Side-chain recognition between a minibinder and RfbM

The site considered here on mannose-1-phosphate guanylyltransferase RfbM poses a problem of mixed chemistry. Its β-strands carry aromatic and aliphatic side chains among polar ones, and the adjoining loops are rich in glutamate and arginine. A partner must cover the nonpolar surface while compensating any charged or hydrogen-bonding group that it takes out of water.

The target sequence is: MKPVVKQAAGLEARPVERGEKAFIQVLIGPEDGAPHFILRKFTLLPGGRIPKHKHPTIEHEQYVLSGRMKVLLGDEVREVQAGQTVFIPPETPHAYVNEGEEPVEFLCIIPKTSAYATEWLE

The starting design, a minibinder of 69 residues, is: QNNELTEKDRAFLATWSRKKRAEFLKYPKKMPAVYAAYLRDEYDIAQRAKQGLPPNYGAASAGDPLYQA

The two are predicted to dock like this:
């Protein structure tokens, strides 16, 4: 493994499964030889959303880089904005919606695992 | 390369309403990869609509654990 510096804006972006106007980039992950964690960036364009879902075995550690959005965390809806962090434990329902006029960007760390699974709840 | 719009991408963008195109073009300089991905996801949805099928948002990432929510 060797150190790497990358520019996020040019990294491949893909749509989030079942998301509307929601996109994900893998910033640091298996292609870089990262052994333990995957660092990702999500972008929700205005009106973007990710439907309610949960994961049986992994957690999310998230940092909001820009914008503001509503997030379902368990059974509560919270508003989060740039500078805030979000911890989502395994088995916790979560969803995201950007009701504003500006893009929302947040980082998301997940463990590197062969057992990743998503249970869609809507 | 995948982050830059192709001629096919630009042709599809030209089929959008003026309002939709203006909203799309508002942010491309800051997020070129994201906006290219958005345009291509919208293309897949439009192709399904021609077949009478419902939108399949994010289908390009289905089953890829790196790109799961």
């Amino acid at each position: 493994m060797k150190p790497v510096v990358k520019q996020a804006a040019g990294l491949e972006a893909r749509p989030v499964e079942r998301g509307e106007k929601a996109f994900i980039q893998v910033l640091i992950g298996p292609e870089d030889g990262a052994p333990h964690f995957i660092l990702r960036k999500f972008t929700l364009l205005p009106g973007g959303r990710i439907p309610k879902h949960k994961h049986p075995t992994i957690e999310h550690e998230q940092y909001v880089l820009s914008g503001r959005m509503k997030v379902l965390l368990g059974d509560e809806v919270r508003e989060v904005q740039a500078g805030q962090t979000v911890f989502i434990p395994p088995e916790t329902p979560h969803a995201y919606v950007n009701e504003g006029e500006e893009p929302v960007e947040f980082l998301c760390i997940i463990p590197k695992t062969s057992a990743y699974a998503t249970e869609w709840l809507e | 390369q995948n982050n830059e719009l192709t001629e096919k991408d630009r042709a599809f963008l030209a089929t959008w309403s003026r309002k939709k195109r203006a909203e799309f073009l508002k942010y491309p300089k800051k997020m070129p990869a994201v906006y290219a991905a958005y345009l291509r996801d919208e293309y897949d949805i439009a192709q399904r609509a021609k077949q009478g099928l419902p939108p399949n948002y994010g289908a390009a990432s289905a089953g890829d654990p790196l790109y799961q929510a």

All structures and effects on binding described here are computed from a model's assessment of the predicted interface, and none is measured.

In the starting complex, the binder's third helix lies across target A13, F23, T43 and L45. Binder Y27 and M31 sit against target P103, and binder N3 reaches the backbone of target G10. The binder's long C-terminal loop follows the target segment from R14 to E20 and ends near target R40 and H53. Each variant carries one substitution and is compared with the parent sequence, meaning the best design up to that point.

1. A33D, in the binder's third helix, leaves predicted binding about the same. The alanine only grazes target A9, G10, L11, A13 and Q25, whereas the aspartate rests against G10 and L11 and accepts a hydrogen bond from the G10 backbone. Binder N3 meanwhile loses its own hydrogen bond and contact with G10. One partner for that backbone seems simply to replace another, and the substitution is not kept.

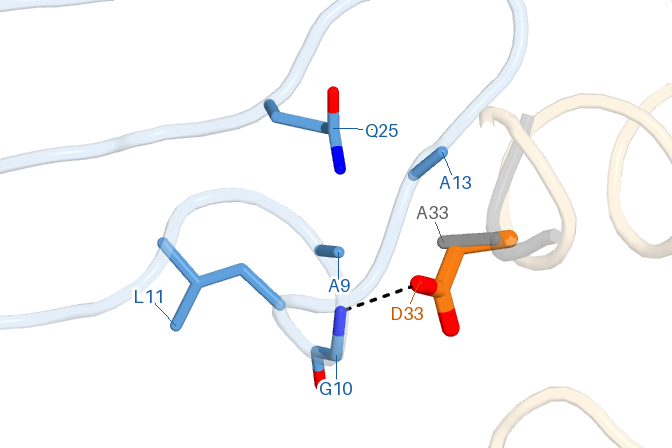
Binder substitution A33D beside target A9, G10, L11, A13 and Q25, with the old side chain in gray, the new one in orange and target residues in blue. Each close-up shows one of several predicted models, with close polar atoms joined by dashes; some don't hold up in repeat predictions, and the text doesn't count them.

2. V34S, at the next position in the helix, is disfavored by the calculation. Valine lies against target F23 and T43. Serine still touches both and adds a hydrogen bond to T43, while binder N3 loses its close fit against target G10. A hydroxyl must shed water to make such a bond, and the return probably falls short of what the valine methyl groups gain beside an aromatic ring. The parent sequence keeps its valine.

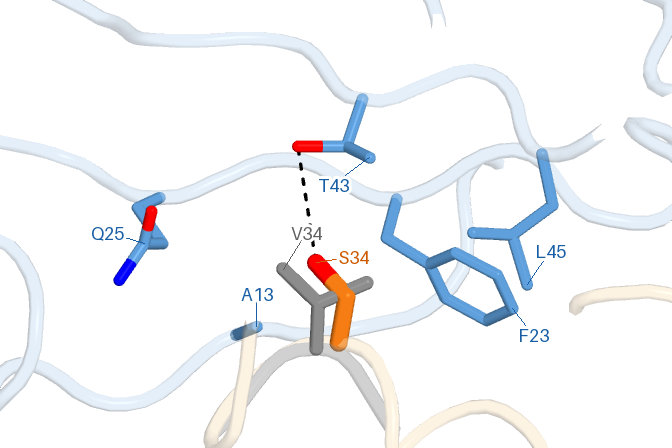
Binder substitution V34S, shown with target A13, F23, Q25, T43 and L45.

3. With Y57R in its C-terminal loop, the design is predicted to bind better. Both residues form a main-chain hydrogen bond with target R18 and lie along R18 and E20, although only tyrosine also contacts G19. Since arginine acquires no new partner, the contacts alone do not explain the gain. Its positive charge may suit a target loop that bears E17 and E20, but no salt bridge appears. This variant becomes the parent sequence.

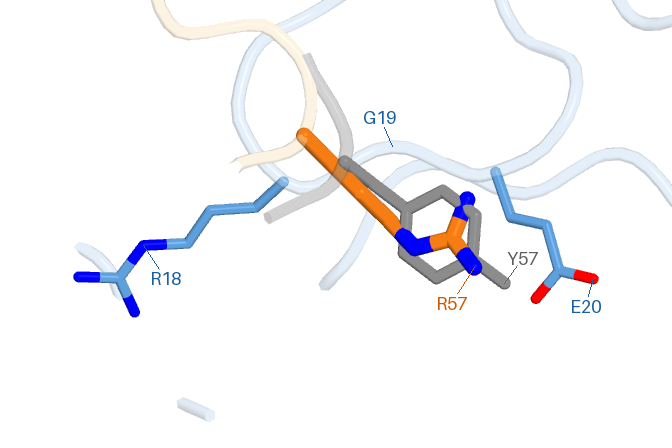
Binder substitution Y57R next to target R18, G19 and E20.

4. The calculation is indifferent to A33G in the third helix. In the present parent sequence, A33 touches target G10 and makes a backbone-to-backbone hydrogen bond with target A9. Glycine keeps that bond, which needs no side chain, though both it and binder N3 cease to rest against G10. The alanine methyl appears to contribute little, but removing it brings no advantage and A33 stays.

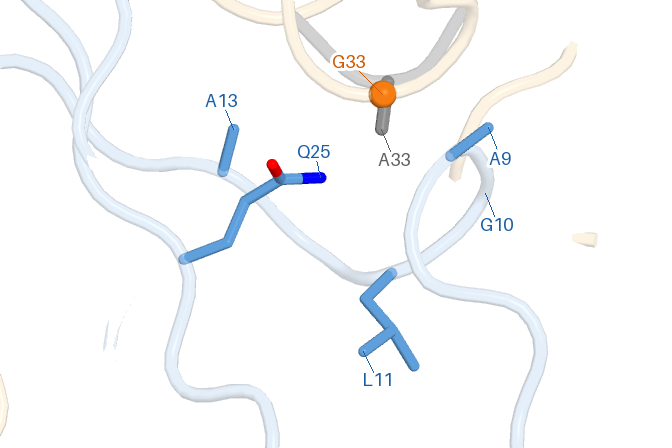
Binder substitution A33G among target A9, G10, L11, A13 and Q25.

5. N56D, in the loop just ahead of binder R57, makes no appreciable difference to computed binding. The substitution turns an amide into a carboxylate of nearly the same shape. Neither group holds a lasting contact with the target, so the added charge presumably has little to act on. The parent sequence is unchanged.

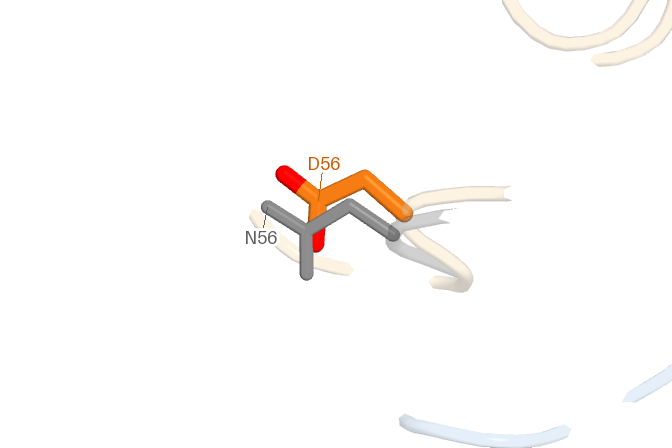
Binder substitution N56D, with no target residue near enough to be drawn.

6. K20E reverses a charge in the binder's second helix and is neutral in the calculation. Neither lysine nor glutamate engages the target consistently. Together with N56D, this suggests that a modest shift in net charge matters little when it occurs outside the contact surface. Lysine is retained.

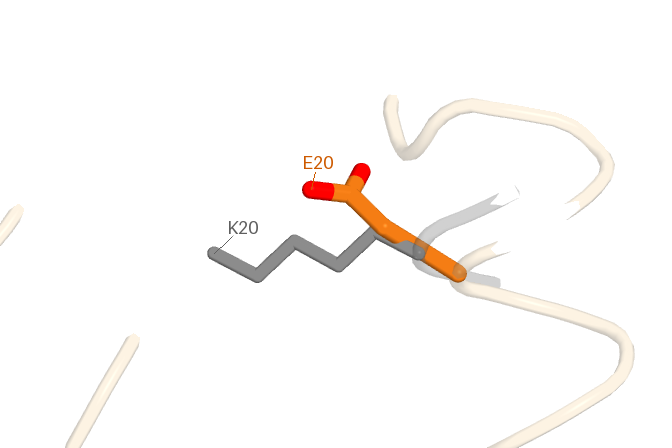
Binder substitution K20E, with no target residue within drawing range.

7. The variant bearing A33F in the third helix is predicted to bind worse. Phenylalanine spreads over target G10, L11 and E12, but the backbone hydrogen bond that alanine makes to target A9 disappears. Binder P32 also leaves A9 and binder N3 releases G10 altogether, while binder A60 gains a contact with target P15. The N3 loss is unlikely to be the whole cause, since A33D incurs it without penalty. More plausibly, the ring is too bulky for a place that accepts glycine, alanine and aspartate, and it unseats the start of the helix from A9. The variant is set aside.

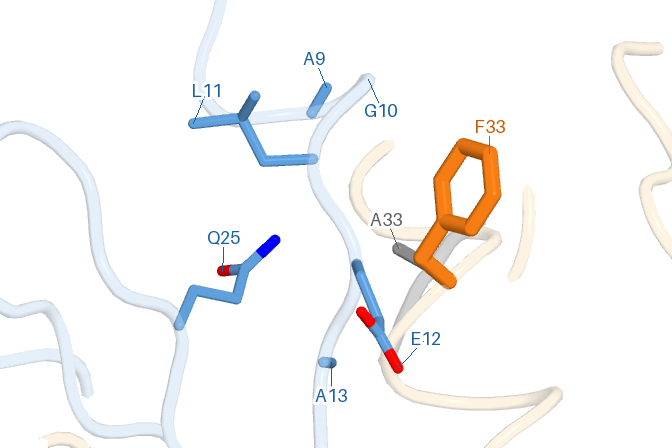
Binder substitution A33F with target A9, G10, L11, E12, A13 and Q25.

8. P28Y, in the second helix, is strongly favored by the calculation. Neither proline nor tyrosine maintains contact with the target, and the changes elsewhere are losses: binder M31 parts from target T43, and binder Y38 from target K21. The contacts therefore do not account for this large gain. Proline restricts the backbone and lacks the amide hydrogen used in helical bonding, so tyrosine may let the binder adopt a better-defined fold, although this is only an inference. The new parent sequence carries both P28Y and Y57R.

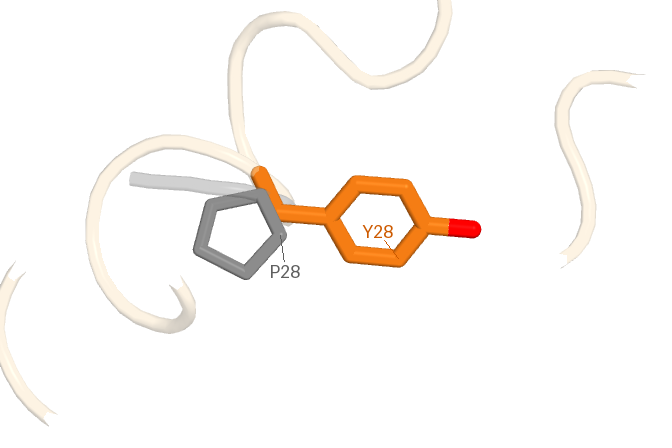
Binder substitution P28Y, with no target residue close enough to appear.

9. A33G, now made in the parent sequence containing Y28, has essentially no effect on predicted binding. Glycine gives up the alanine's contact with target G10 and preserves the main-chain hydrogen bond to target A9. Agreement between the two backgrounds supports the view that the methyl group is dispensable. The substitution is not carried forward.

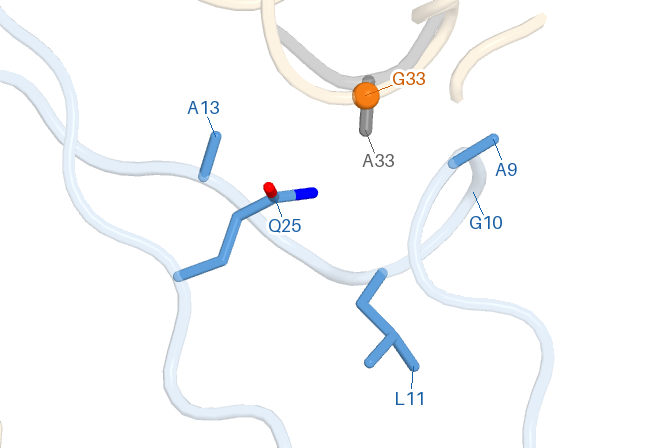
Binder substitution A33G, shown against target A9, G10, L11, A13 and Q25.

10. G63K, in the C-terminal loop, is neither favored nor disfavored by the calculation. Glycine just brushes target E17, and lysine forms no persistent contact with that residue or any other on the target. A nearby carboxylate does not guarantee an ion pair, perhaps because a flexible lysine is equally well accommodated in water. Glycine remains.

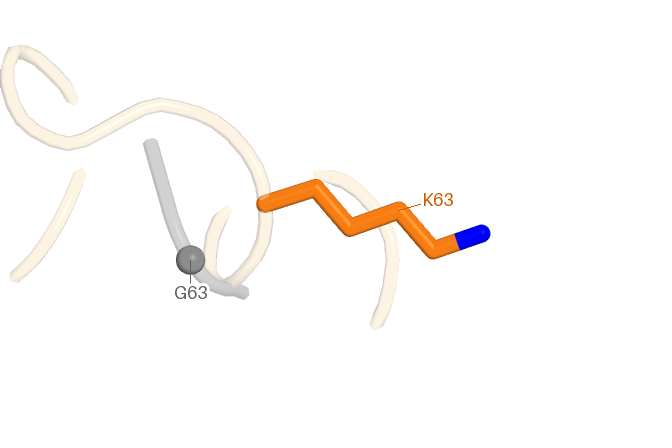
Binder substitution G63K, with no target residue sufficiently near to be shown.

11. Placing lysine earlier in the same loop, as A59K, gives a variant predicted to bind about as well as the parent sequence. Alanine has no settled partner on the target, and the longer side chain finds none. If charge underlies the gain from Y57R, the effect seems to depend on where that charge sits. The substitution is not adopted.

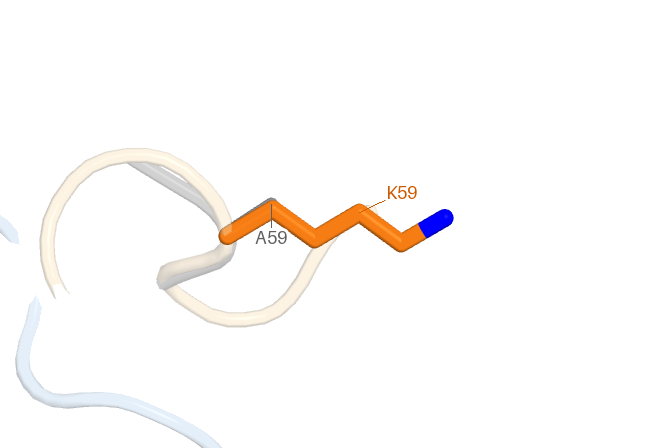
Binder substitution A59K, with no target residue close enough for inclusion.

12. Y67D, near the binder's C terminus, weakens predicted binding. Tyrosine lies against target R14, I24 and V26. Aspartate forms a salt bridge with R14 and still touches I24, but no longer reaches V26. The end of the chain also adjusts: binder A69 loses a backbone hydrogen bond to target H55 and meets target I50, while binder Q68 meets target A117. The ion pair apparently cannot repay the loss of an aromatic cover over aliphatic side chains and the accompanying disturbance of the tail. Tyrosine is kept.

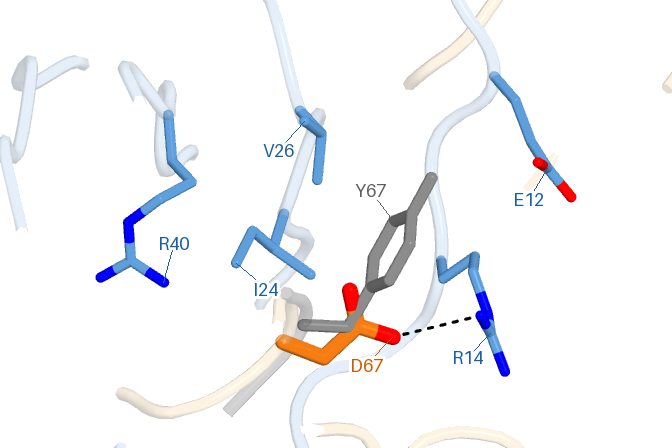
Binder substitution Y67D with target E12, R14, I24, V26 and R40.

13. For Y27W, in the second helix, the calculation shows no clear preference. In the parent sequence the tyrosine rests on target P103, and tryptophan maintains this contact while extending to target E102. Either ring offers a flat face suited to proline, which may be why the two serve about equally. The parent sequence stands.

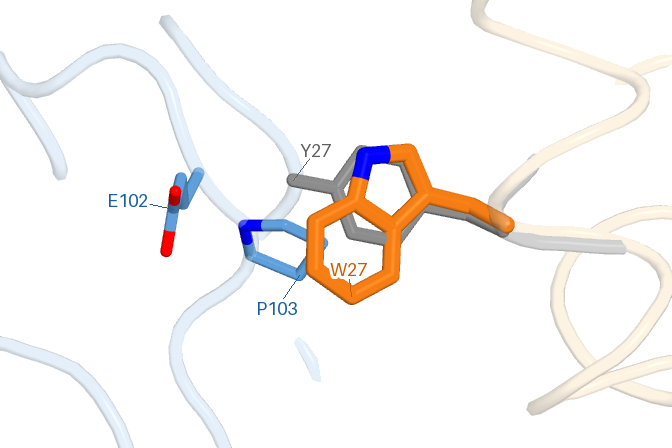
Binder substitution Y27W beside target E102 and P103.

14. Y67W, in the C-terminal loop, is on a par with the parent sequence in predicted binding. Tryptophan preserves the tyrosine's contacts with target R14, I24 and V26 and adds target E12 and Q25. Read alongside Y67D, this suggests that covering the nonpolar patch is what counts, and that tyrosine is already large enough to do so. Tryptophan is not taken up.

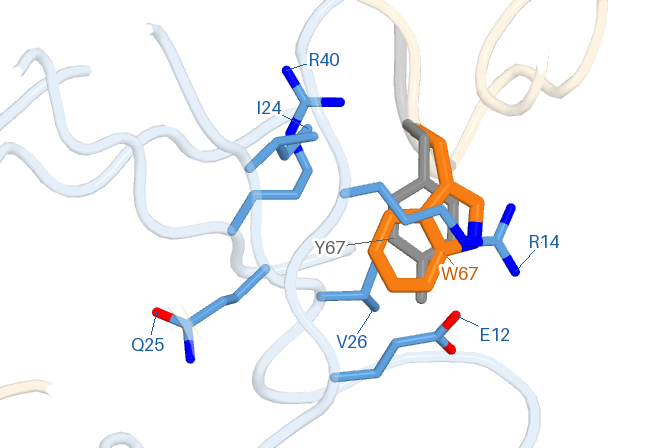
Binder substitution Y67W among target E12, R14, I24, Q25, V26 and R40.

15. Y38W enlarges a ring in the third helix and leaves modelled binding much as it was. Both side chains lie on target F23 and L45. Tryptophan also reaches target K21, and binder E23 comes into contact with target P46. These additions involve loop residues flanking the patch and seem to be worth little once F23 and L45 are covered. Y38 stays in place.

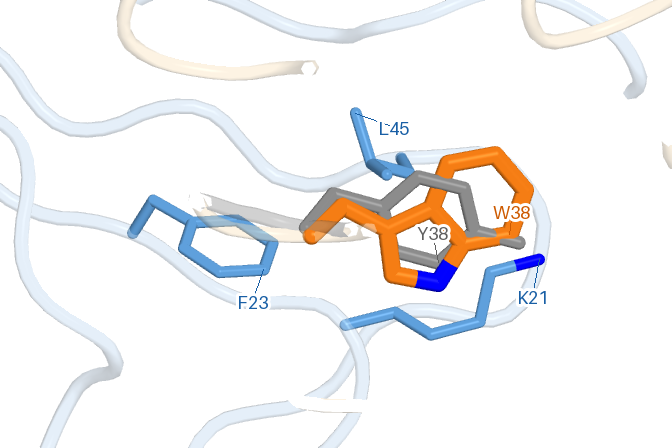
Binder substitution Y38W next to target K21, F23 and L45.

16. A60Q, in the C-terminal loop, is a neutral exchange according to the calculation. Alanine now only skims target R14, whereas glutamine settles against both R14 and P15. The extra contact may be offset by the cost of ordering a flexible polar side chain that gains no hydrogen bond to the target. The parent sequence retains alanine.

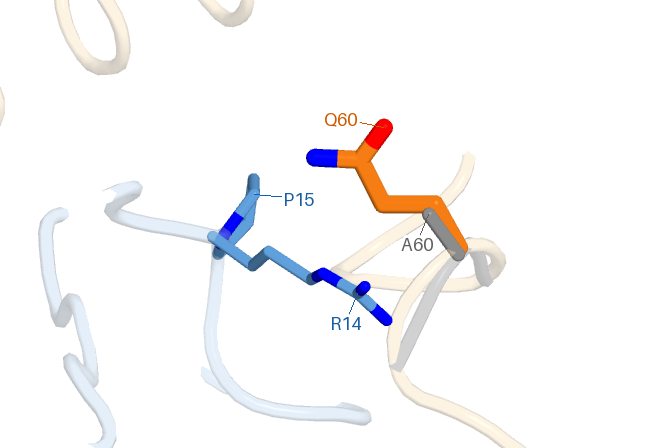
Binder substitution A60Q beside target R14 and P15.

17. V34S, made this time alongside binder Y28 and R57, is predicted to bind worse than the parent sequence. Serine touches target T43 and hydrogen-bonds to it, but loses the valine's contact with target F23. Elsewhere, binder N3 gives up its hydrogen bond to target G10, and binder Y35 meets target P103. The penalty arises in both backgrounds, whether or not serine reaches F23, which points to the nonpolar bulk of valine as the useful property. The substitution is rejected.

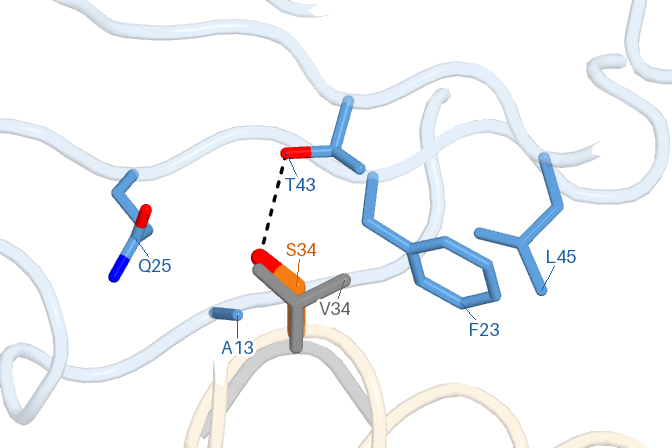
Binder substitution V34S among target A13, F23, Q25, T43 and L45.

The best design overall combines P28Y and Y57R. It is predicted to bind far better than the starting design, and its interface is modelled with confidence.

Its sequence is: QNNELTEKDRAFLATWSRKKRAEFLKYYKKMPAVYAAYLRDEYDIAQRAKQGLPPNRGAASAGDPLYQA

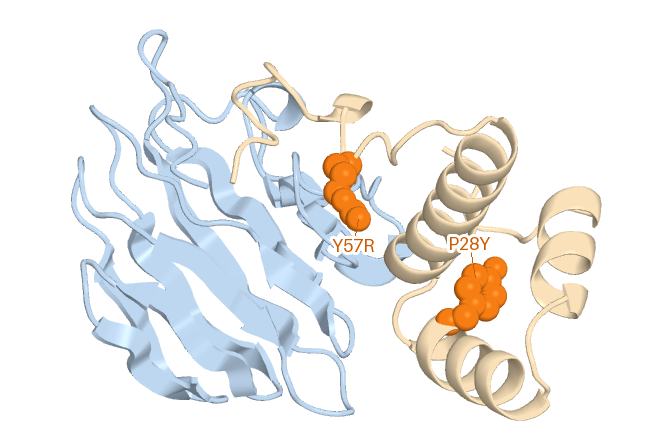
The whole final complex, with the target in pale blue, the binder in pale orange and the side chains introduced by P28Y and Y57R as orange spheres.

The predictions favor a binder that meets the nonpolar patches of RfbM with nonpolar side chains. In the third helix, binder V34, Y35, A37 and Y38 cover the surface around target F23, T43 and L45. Valine is preferred to serine at position 34, and position 38 accepts tyrosine or tryptophan. Either of those rings also serves at binder position 67, over target R14, I24 and V26, and at position 27, against target P103. Binder position 33 lies close to the target backbone and is best kept small.

Around these patches, the modelled interface includes a salt bridge from binder D64 to target R14 and backbone hydrogen bonds from the binder's last residues to target R40, H55 and Y116. The calculation prefers arginine to tyrosine at binder position 57, beside target R18 and E20, and strongly prefers tyrosine to proline at position 28, possibly through the binder's own fold. It disfavors a bulky ring at position 33, and the exchange of nonpolar cover for a hydrogen bond at position 34 or a salt bridge at position 67. Enlarging rings that already cover their patch, or adding charges where they find no partner, brings no predicted benefit.